Interviewer: The target is a bacterial DUF1697 domain-containing protein, and the site sets charged side chains beside hydrophobic ones and exposed backbone. How does an antibody Fv satisfy all three?

The target sequence is: MVTFLSATPSADNISGLQQYVAKPDKLVVHNKEVYLYIPNGYGKSKLSNTFIESKLGVEATTRNWKTVVKLYELSR

The starting heavy (HC) and light (LC) variable domains, each numbered sequentially, are: VH: EVQLQQSGPGLVKPSQTLSLTCAISGDSISSSGVSWNWIRQSPSRGLEWLGRTLYFEEWRNDYAVSVKSRITINPDTSKNQFSLQLNSVTPEDTAVYYCARRSSIRIGGRYALIIAVWGQGTMVTVSS VL: QAVVTQPASVSGSPGQSITISCTGTSSDDLKLYPISWYQQHPGKAPKLIIYEDSNRASGISYRFSGSKSGNTASLTISGLQAEDEANYYCSSDADGISFGGGTKVTVL

The predicted pose of the binder on its target:
Amino acid sequence: MVTFLSATPSADNISGLQQYVAKPDKLVVHNKEVYLYIPNGYGKSKLSNTFIESKLGVEATTRNWKTVVKLYELSR
Amino acid sequence: EVQLQQSGPGLVKPSQTLSLTCAISGDSISSSGVSWNWIRQSPSRGLEWLGRTLYFEEWRNDYAVSVKSRITINPDTSKNQFSLQLNSVTPEDTAVYYCARRSSIRIGGRYALIIAVWGQGTMVTVSS
Amino acid sequence: QAVVTQPASVSGSPGQSITISCTGTSSDDLKLYPISWYQQHPGKAPKLIIYEDSNRASGISYRFSGSKSGNTASLTISGLQAEDEANYYCSSDADGISFGGGTKVTVL
């Protein structure tokens, strides 16, 4: 899953979000994108789009990984 | 100063489509970092978020599960407006409908999302 | 569903302080998400008064303060005045945007 952000979040916001990432989940923020690895299932995770928005303080939308790879290929 | 002005009919018959418009002044509907929302209020259900539209790279929509099968929110960039369409209405859809702007505000070194700008409200009655 | 609850009504005399509670029905709802408070006078749209648990919105009197501890958020109005008579709603971003049922404040 990748969450796209409307603006680059602050470092303070990112630190606050990372506190909620527990093993085996992984979350990496890079520029305006949040890369999510949630092996036990995204739908059972608390790392939802609305949670990410509330912690980062920016509008966000989350997309399936396959869709994101296609979009990256088209935007290069 | 950003302002939202609503328009649309206040009476809709059951099974028809409720249609409302929200005109934006003092901001662009395509502004990055904001979303354009519809929220309704009734005595029985209270305040209820219905959905939003927003632009970054493309138009994106999110709808509340309770209305997802019946709702459409459309941006109109040429008029700087966004609309609400709610299909197959019943008396349970009787409410005051608000449009609202959600945006980021800075708190020291971080950001937070707030809903500080609301339209005036439109009372919509669904009745035969 | 993630639901927040509020008392139906609270009353106070002019000059006194009152507190309105907002409690999550699930133990995680208010702990994980920021809380906003809105004031609504009859016939008017909701007006944002507190966001991010305790920050006053622009133009809001210092008589309004917000706090959150555990799964309960509180709005306190000090120096109660007649114009404070209104409905007050808390909101949480859990499950999209969720609003409490509202609390009617009466100034005696």

Designer: Every structure and effect here comes from prediction, and no binding is measured. In the starting model, HC R52 and R102 pair with target E53 and E59, HC F56 rests on the target's strands, and the LC meets the helix around target F51.

Interviewer: What is your verdict on HC R52G with E58D: help, hindrance or neither?

Designer: A large predicted hindrance. HC R52 bridges target E53 and E59 and hydrogen-bonds to the A60 backbone, while HC E58 pairs with target R63. Glycine removes one charge and aspartate shortens the other's reach, but the mutant cannot be placed reliably enough to apportion blame.

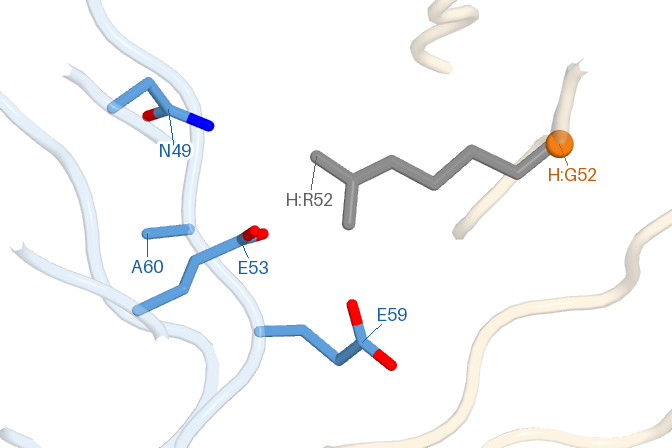
HC R52G overlaid on the earlier pose near target E53, E59 and A60, with the old side chain gray, the new orange and the target blue. The close-ups each come from a single predicted structure, whose polar contacts are dashed; some don't hold up in repeat predictions, and the text doesn't count them.

Interviewer: Does HC F56L and L113F with LC Y33R gain or lose affinity?

Designer: It loses predicted affinity. Three packing residues change together: HC F56 against target F4 to S6, HC L113 against target G57 to E59, and LC Y33 against target T50 and F51. Their replacements' contacts are uncertain.

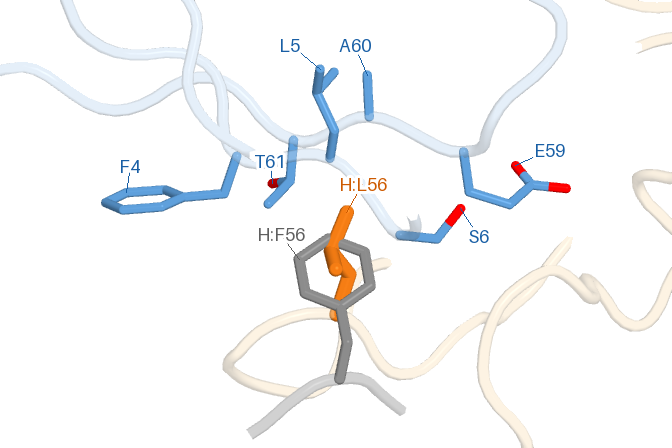
HC F56L beside target F4, L5, S6 and T61.

Interviewer: True or false: HC F56I with S104T costs binding.

Designer: False; predicted binding improves, making this the best design so far. HC I56 keeps target F4, L5, S6 and A60, trading T61 for E59, and HC L54 picks up T61. HC T104 preserves the hydrogen bond to the target G57 backbone. Branched side chains may fit more snugly, though neither mutation is tested alone.

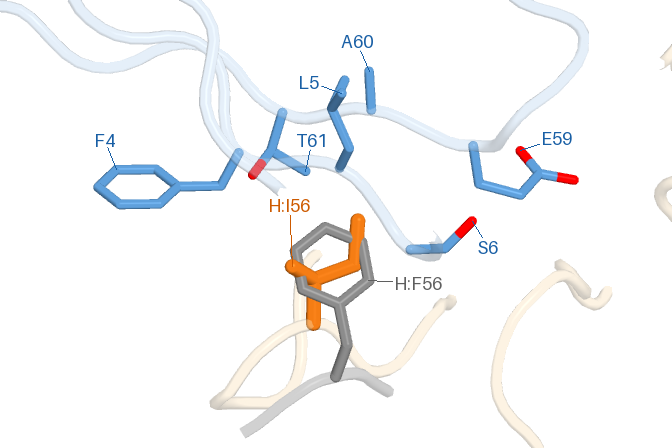
HC F56I among target F4, L5, S6, E59 and A60.

Interviewer: Does HC R52Y with R60K damage the interface?

Designer: Yes, modelled binding suffers badly, and no dependable pose emerges. Tyrosine cannot replace HC R52's salt bridges to target E53 and E59, which is the likely trouble. Lysine also keeps HC position 60 positive, where arginine sits near target R63.

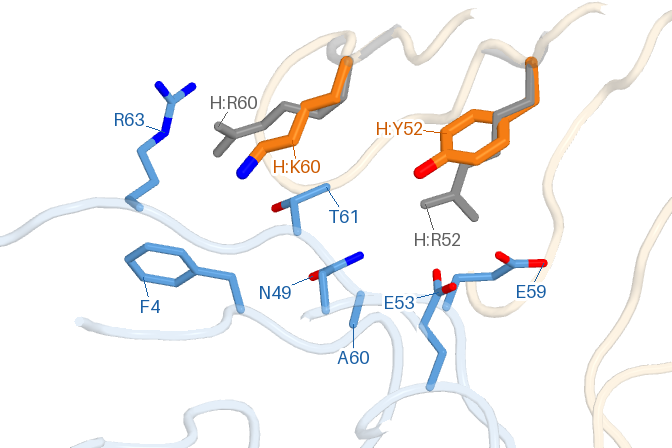
HC R52Y and R60K overlaid on the earlier pose near target E53, E59 and R63.

Interviewer: How do you judge HC S32R, L54A and E57Q?

Designer: A hindrance, by prediction. HC Q57 removes a like-charge pairing with target E33, touches target F4 and bonds to the K32 backbone. But HC R32 brings positive charge near that lysine, and HC A54 loses target T61, possibly outweighing the benefit.

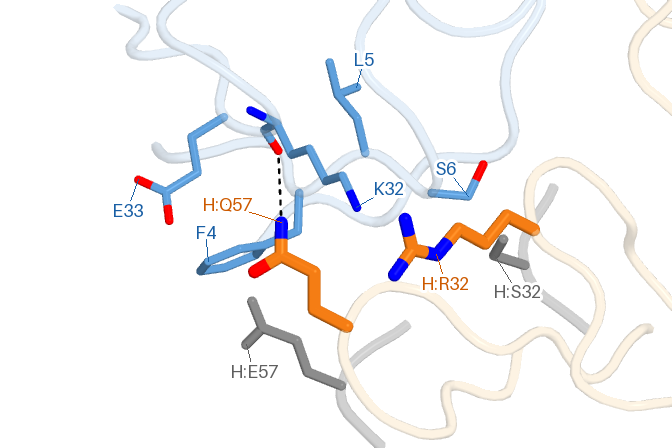
HC E57Q and S32R near target F4, K32 and E33.

Interviewer: Does affinity rise or fall with HC S32T, I56V and Y111N?

Designer: Computed affinity falls. HC V56 gives up target L5, E59 and A60, despite reaching T61 and R63. HC N111 keeps its backbone bond to target N13 but loses P9, and HC T32 still only grazes the target. The smaller side chains probably cover too little surface.

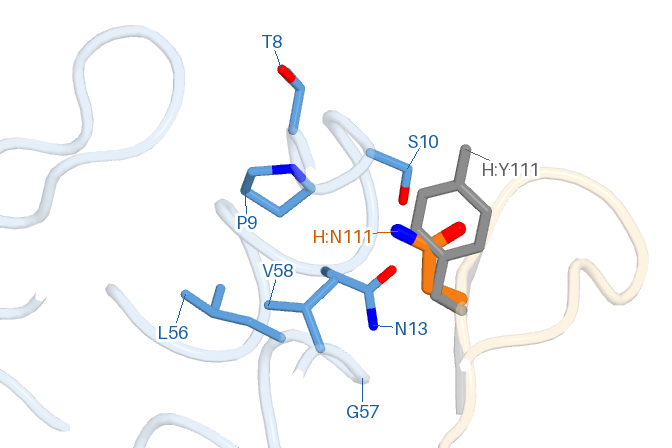
HC Y111N near target P9, N13 and G57.

Interviewer: True or false: HC S35T, L54Q and E57Q with LC P34I weakens binding.

Designer: True, in the model. HC T35 keeps one hydrogen bond to target E59 but loses its backbone one, and LC I34 and Y33 slip from target S54. New bonds, from HC Q54 to the target A60 backbone and LC D93 to target S54, apparently fail to compensate.

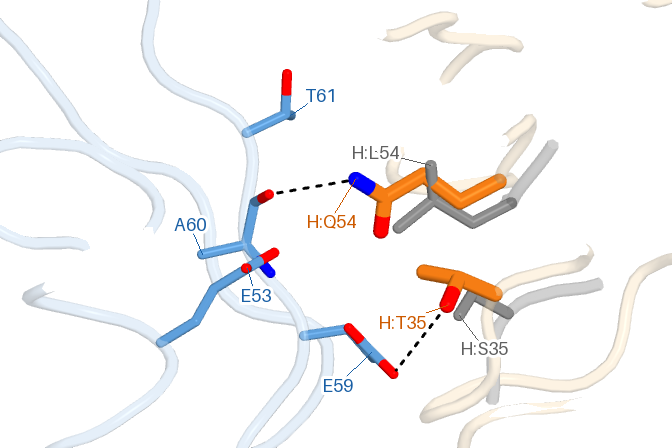
HC L54Q and S35T near target E59, A60 and T61.

Interviewer: Do HC S32L, Y111L and L113N harm the interface?

Designer: Yes, predicted binding drops sharply, leaving the pose unresolved. HC Y111 and L113 both cover target G57, whose lack of a side chain allows close packing. Removing the ring and making the leucine polar plausibly spoils that cover.

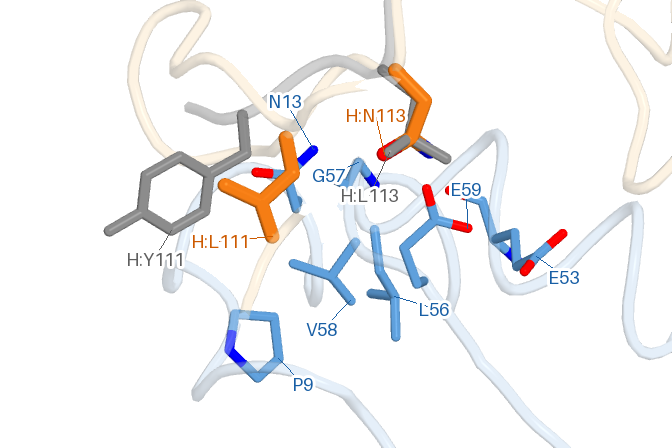
HC Y111L and L113N overlaid on the earlier pose near target P9, G57 and V58.

Interviewer: Your verdict on HC G33A and G109S with LC A57P and D93F?

Designer: A predicted help, and all four carry forward. HC S109 keeps the backbone bond to target S10 and adds a hydrogen bond to D12, as a hydroxyl suits a carboxylate. That is the clearest new contact, but the other three, which touch the target little or not at all, may contribute.

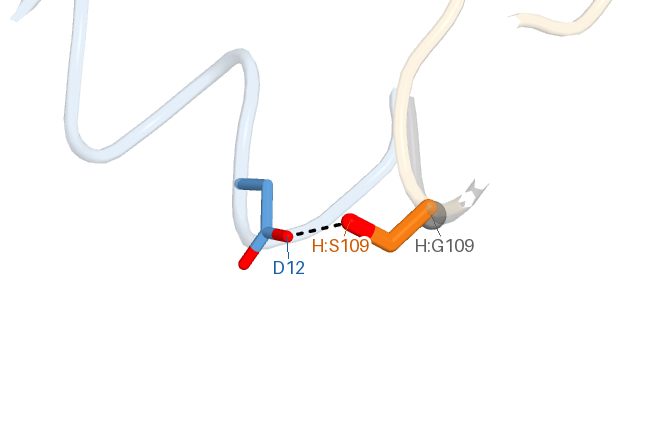
HC G109S beside target D12.

Interviewer: Is affinity gained or lost with HC R60K, A112P and L113V?

Designer: Much is lost, the model says, and it finds no convincing arrangement. Valine may fall short of HC L113's span across target E53 and G57 to E59, proline could distort the loop, and lysine retains the positive charge at HC 60.

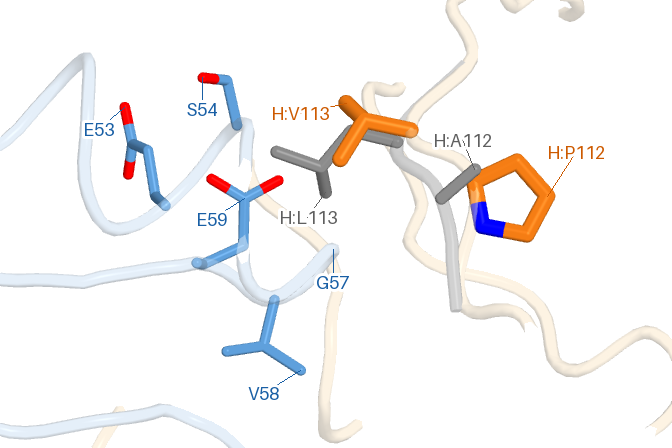
HC L113V and A112P overlaid on the earlier pose near target E53, G57 and E59.

Interviewer: True or false: HC T104I and Y111V with LC Y33W and P34G costs binding.

Designer: True, the predicted loss is large. HC I104 has no hydroxyl for the target G57 backbone, and HC V111 loses target P9 and S10. LC W33 still packs but drops the hydrogen bond to target T50, while LC G34 leaves target S54. These losses probably add up.

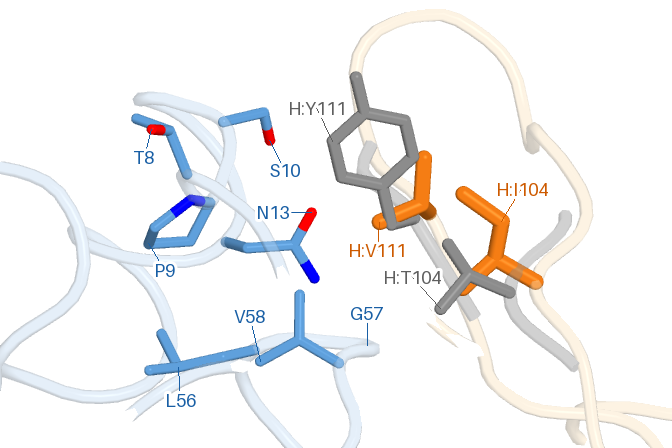
HC Y111V and T104I near target P9, S10 and G57.

Interviewer: Does HC R60S and S103R with LC D95G damage the interface?

Designer: No, modelled binding benefits, so this becomes the best design so far. HC S60 sacrifices packing on target T61 and R63 but removes a positive charge beside R63, and HC E58 now packs against that arginine. Relieved repulsion is a reasonable guess, though the other two mutations, both at the fringe, could matter.

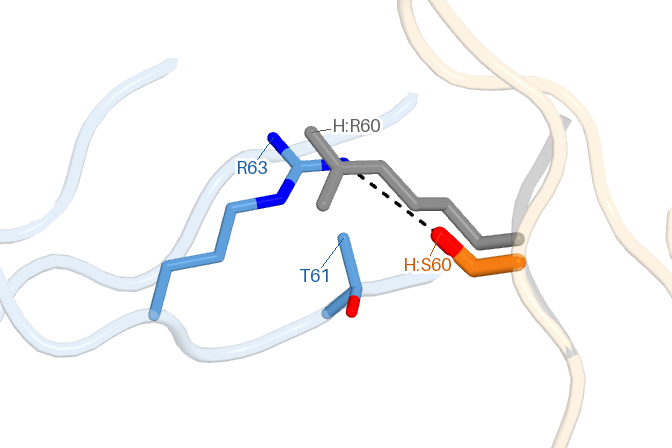
HC R60S near target T61 and R63.

Interviewer: Help, hindrance or neither: HC S109G with L113R?

Designer: A computed hindrance. HC R113 adds salt bridges to target E53 and E59, but HC G109 forfeits the bond to target D12, and LC P34 loses target S54. Those glutamates already have two arginine partners, so a third may add little.

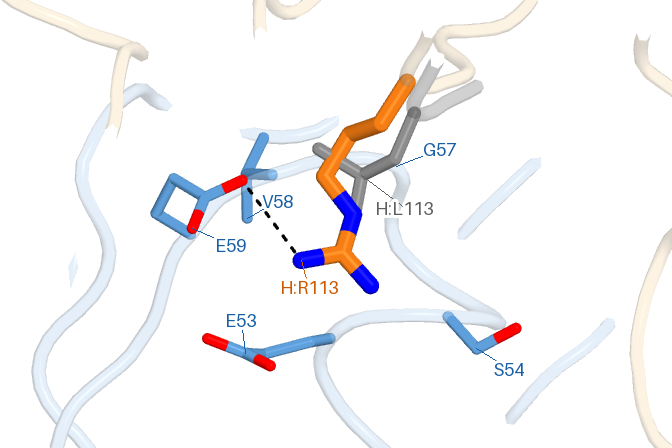
HC L113R near target E53, G57 and E59.

Interviewer: Which way does affinity go with HC S35E, R52G and R102A?

Designer: Steeply down in the prediction, with no trustworthy pose. Both arginines serving target E53 and E59 disappear, and HC S35, which hydrogen-bonds to E59, turns acidic. Attraction probably gives way to repulsion.

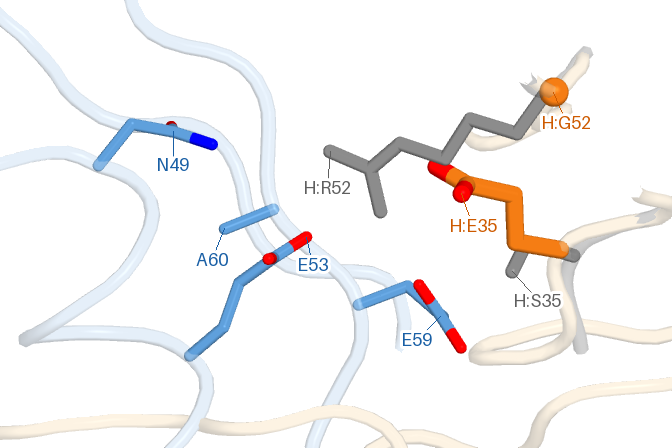
HC R52G and S35E overlaid on the earlier pose near target E53 and E59.

Interviewer: True or false: HC S32P, I56D and A112Y reduces binding.

Designer: True, as modelled. HC D56 forms a salt bridge with target K32 but abandons isoleucine's packing on target F4, L5, S6, A60 and T61, seemingly a poor exchange. HC P32 and Y112 make little or no contact.

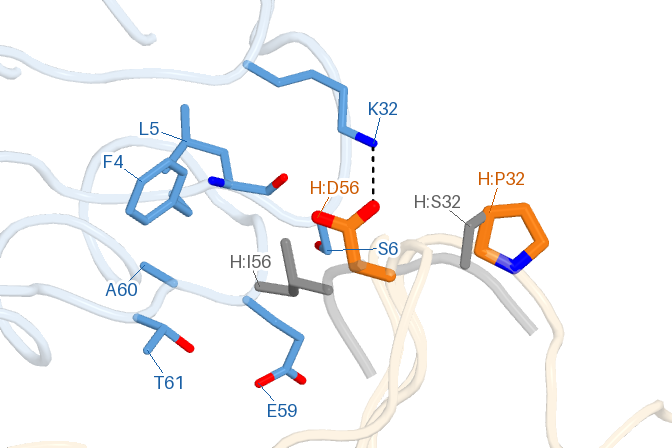
HC I56D and S32P near target F4, S6 and K32.

Interviewer: Which design comes out best?

Designer: The one with HC G33A, F56I, R60S, S103R, S104T and G109S, plus LC A57P, D93F and D95G. Its predicted binding is far better than the start's, and its modelled interface is confident.

Its sequences are: VH: EVQLQQSGPGLVKPSQTLSLTCAISGDSISSSAVSWNWIRQSPSRGLEWLGRTLYIEEWSNDYAVSVKSRITINPDTSKNQFSLQLNSVTPEDTAVYYCARRRTIRIGSRYALIIAVWGQGTMVTVSS VL: QAVVTQPASVSGSPGQSITISCTGTSSDDLKLYPISWYQQHPGKAPKLIIYEDSNRPSGISYRFSGSKSGNTASLTISGLQAEDEANYYCSSFAGGISFGGGTKVTVL

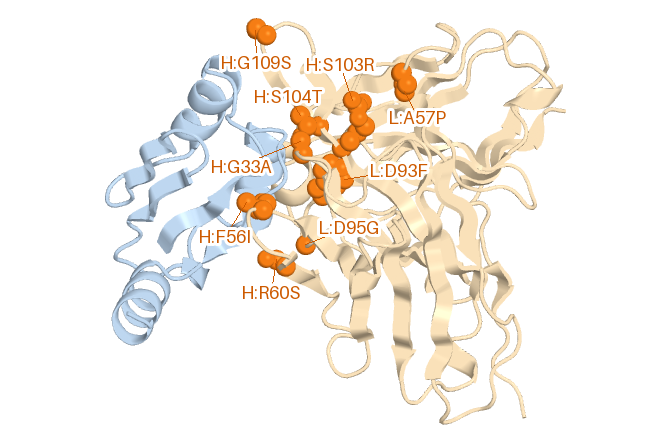
The whole final complex, target pale blue and binder pale orange, with side chains that differ from the start as orange spheres.

Interviewer: So what does this target want?

Designer: The predictions favor arginines at HC 52 and 102 for target E53 and E59, supported by HC S35, and glutamate at HC 58 for target R63. They favor isoleucine at HC 56 on the strands, and tyrosine at HC 111 with leucine at HC 113 over target G57. Small hydroxyl side chains suit HC 104 and 109, reaching the target G57 backbone and D12, while LC L32, Y33 and P34 cover the helix.

Since the mutations come in groups, these preferences are inferences. The predictions argue against removing the paired arginines, putting positive charge near target R63, shrinking the packing residues, or trading them for extra salt bridges.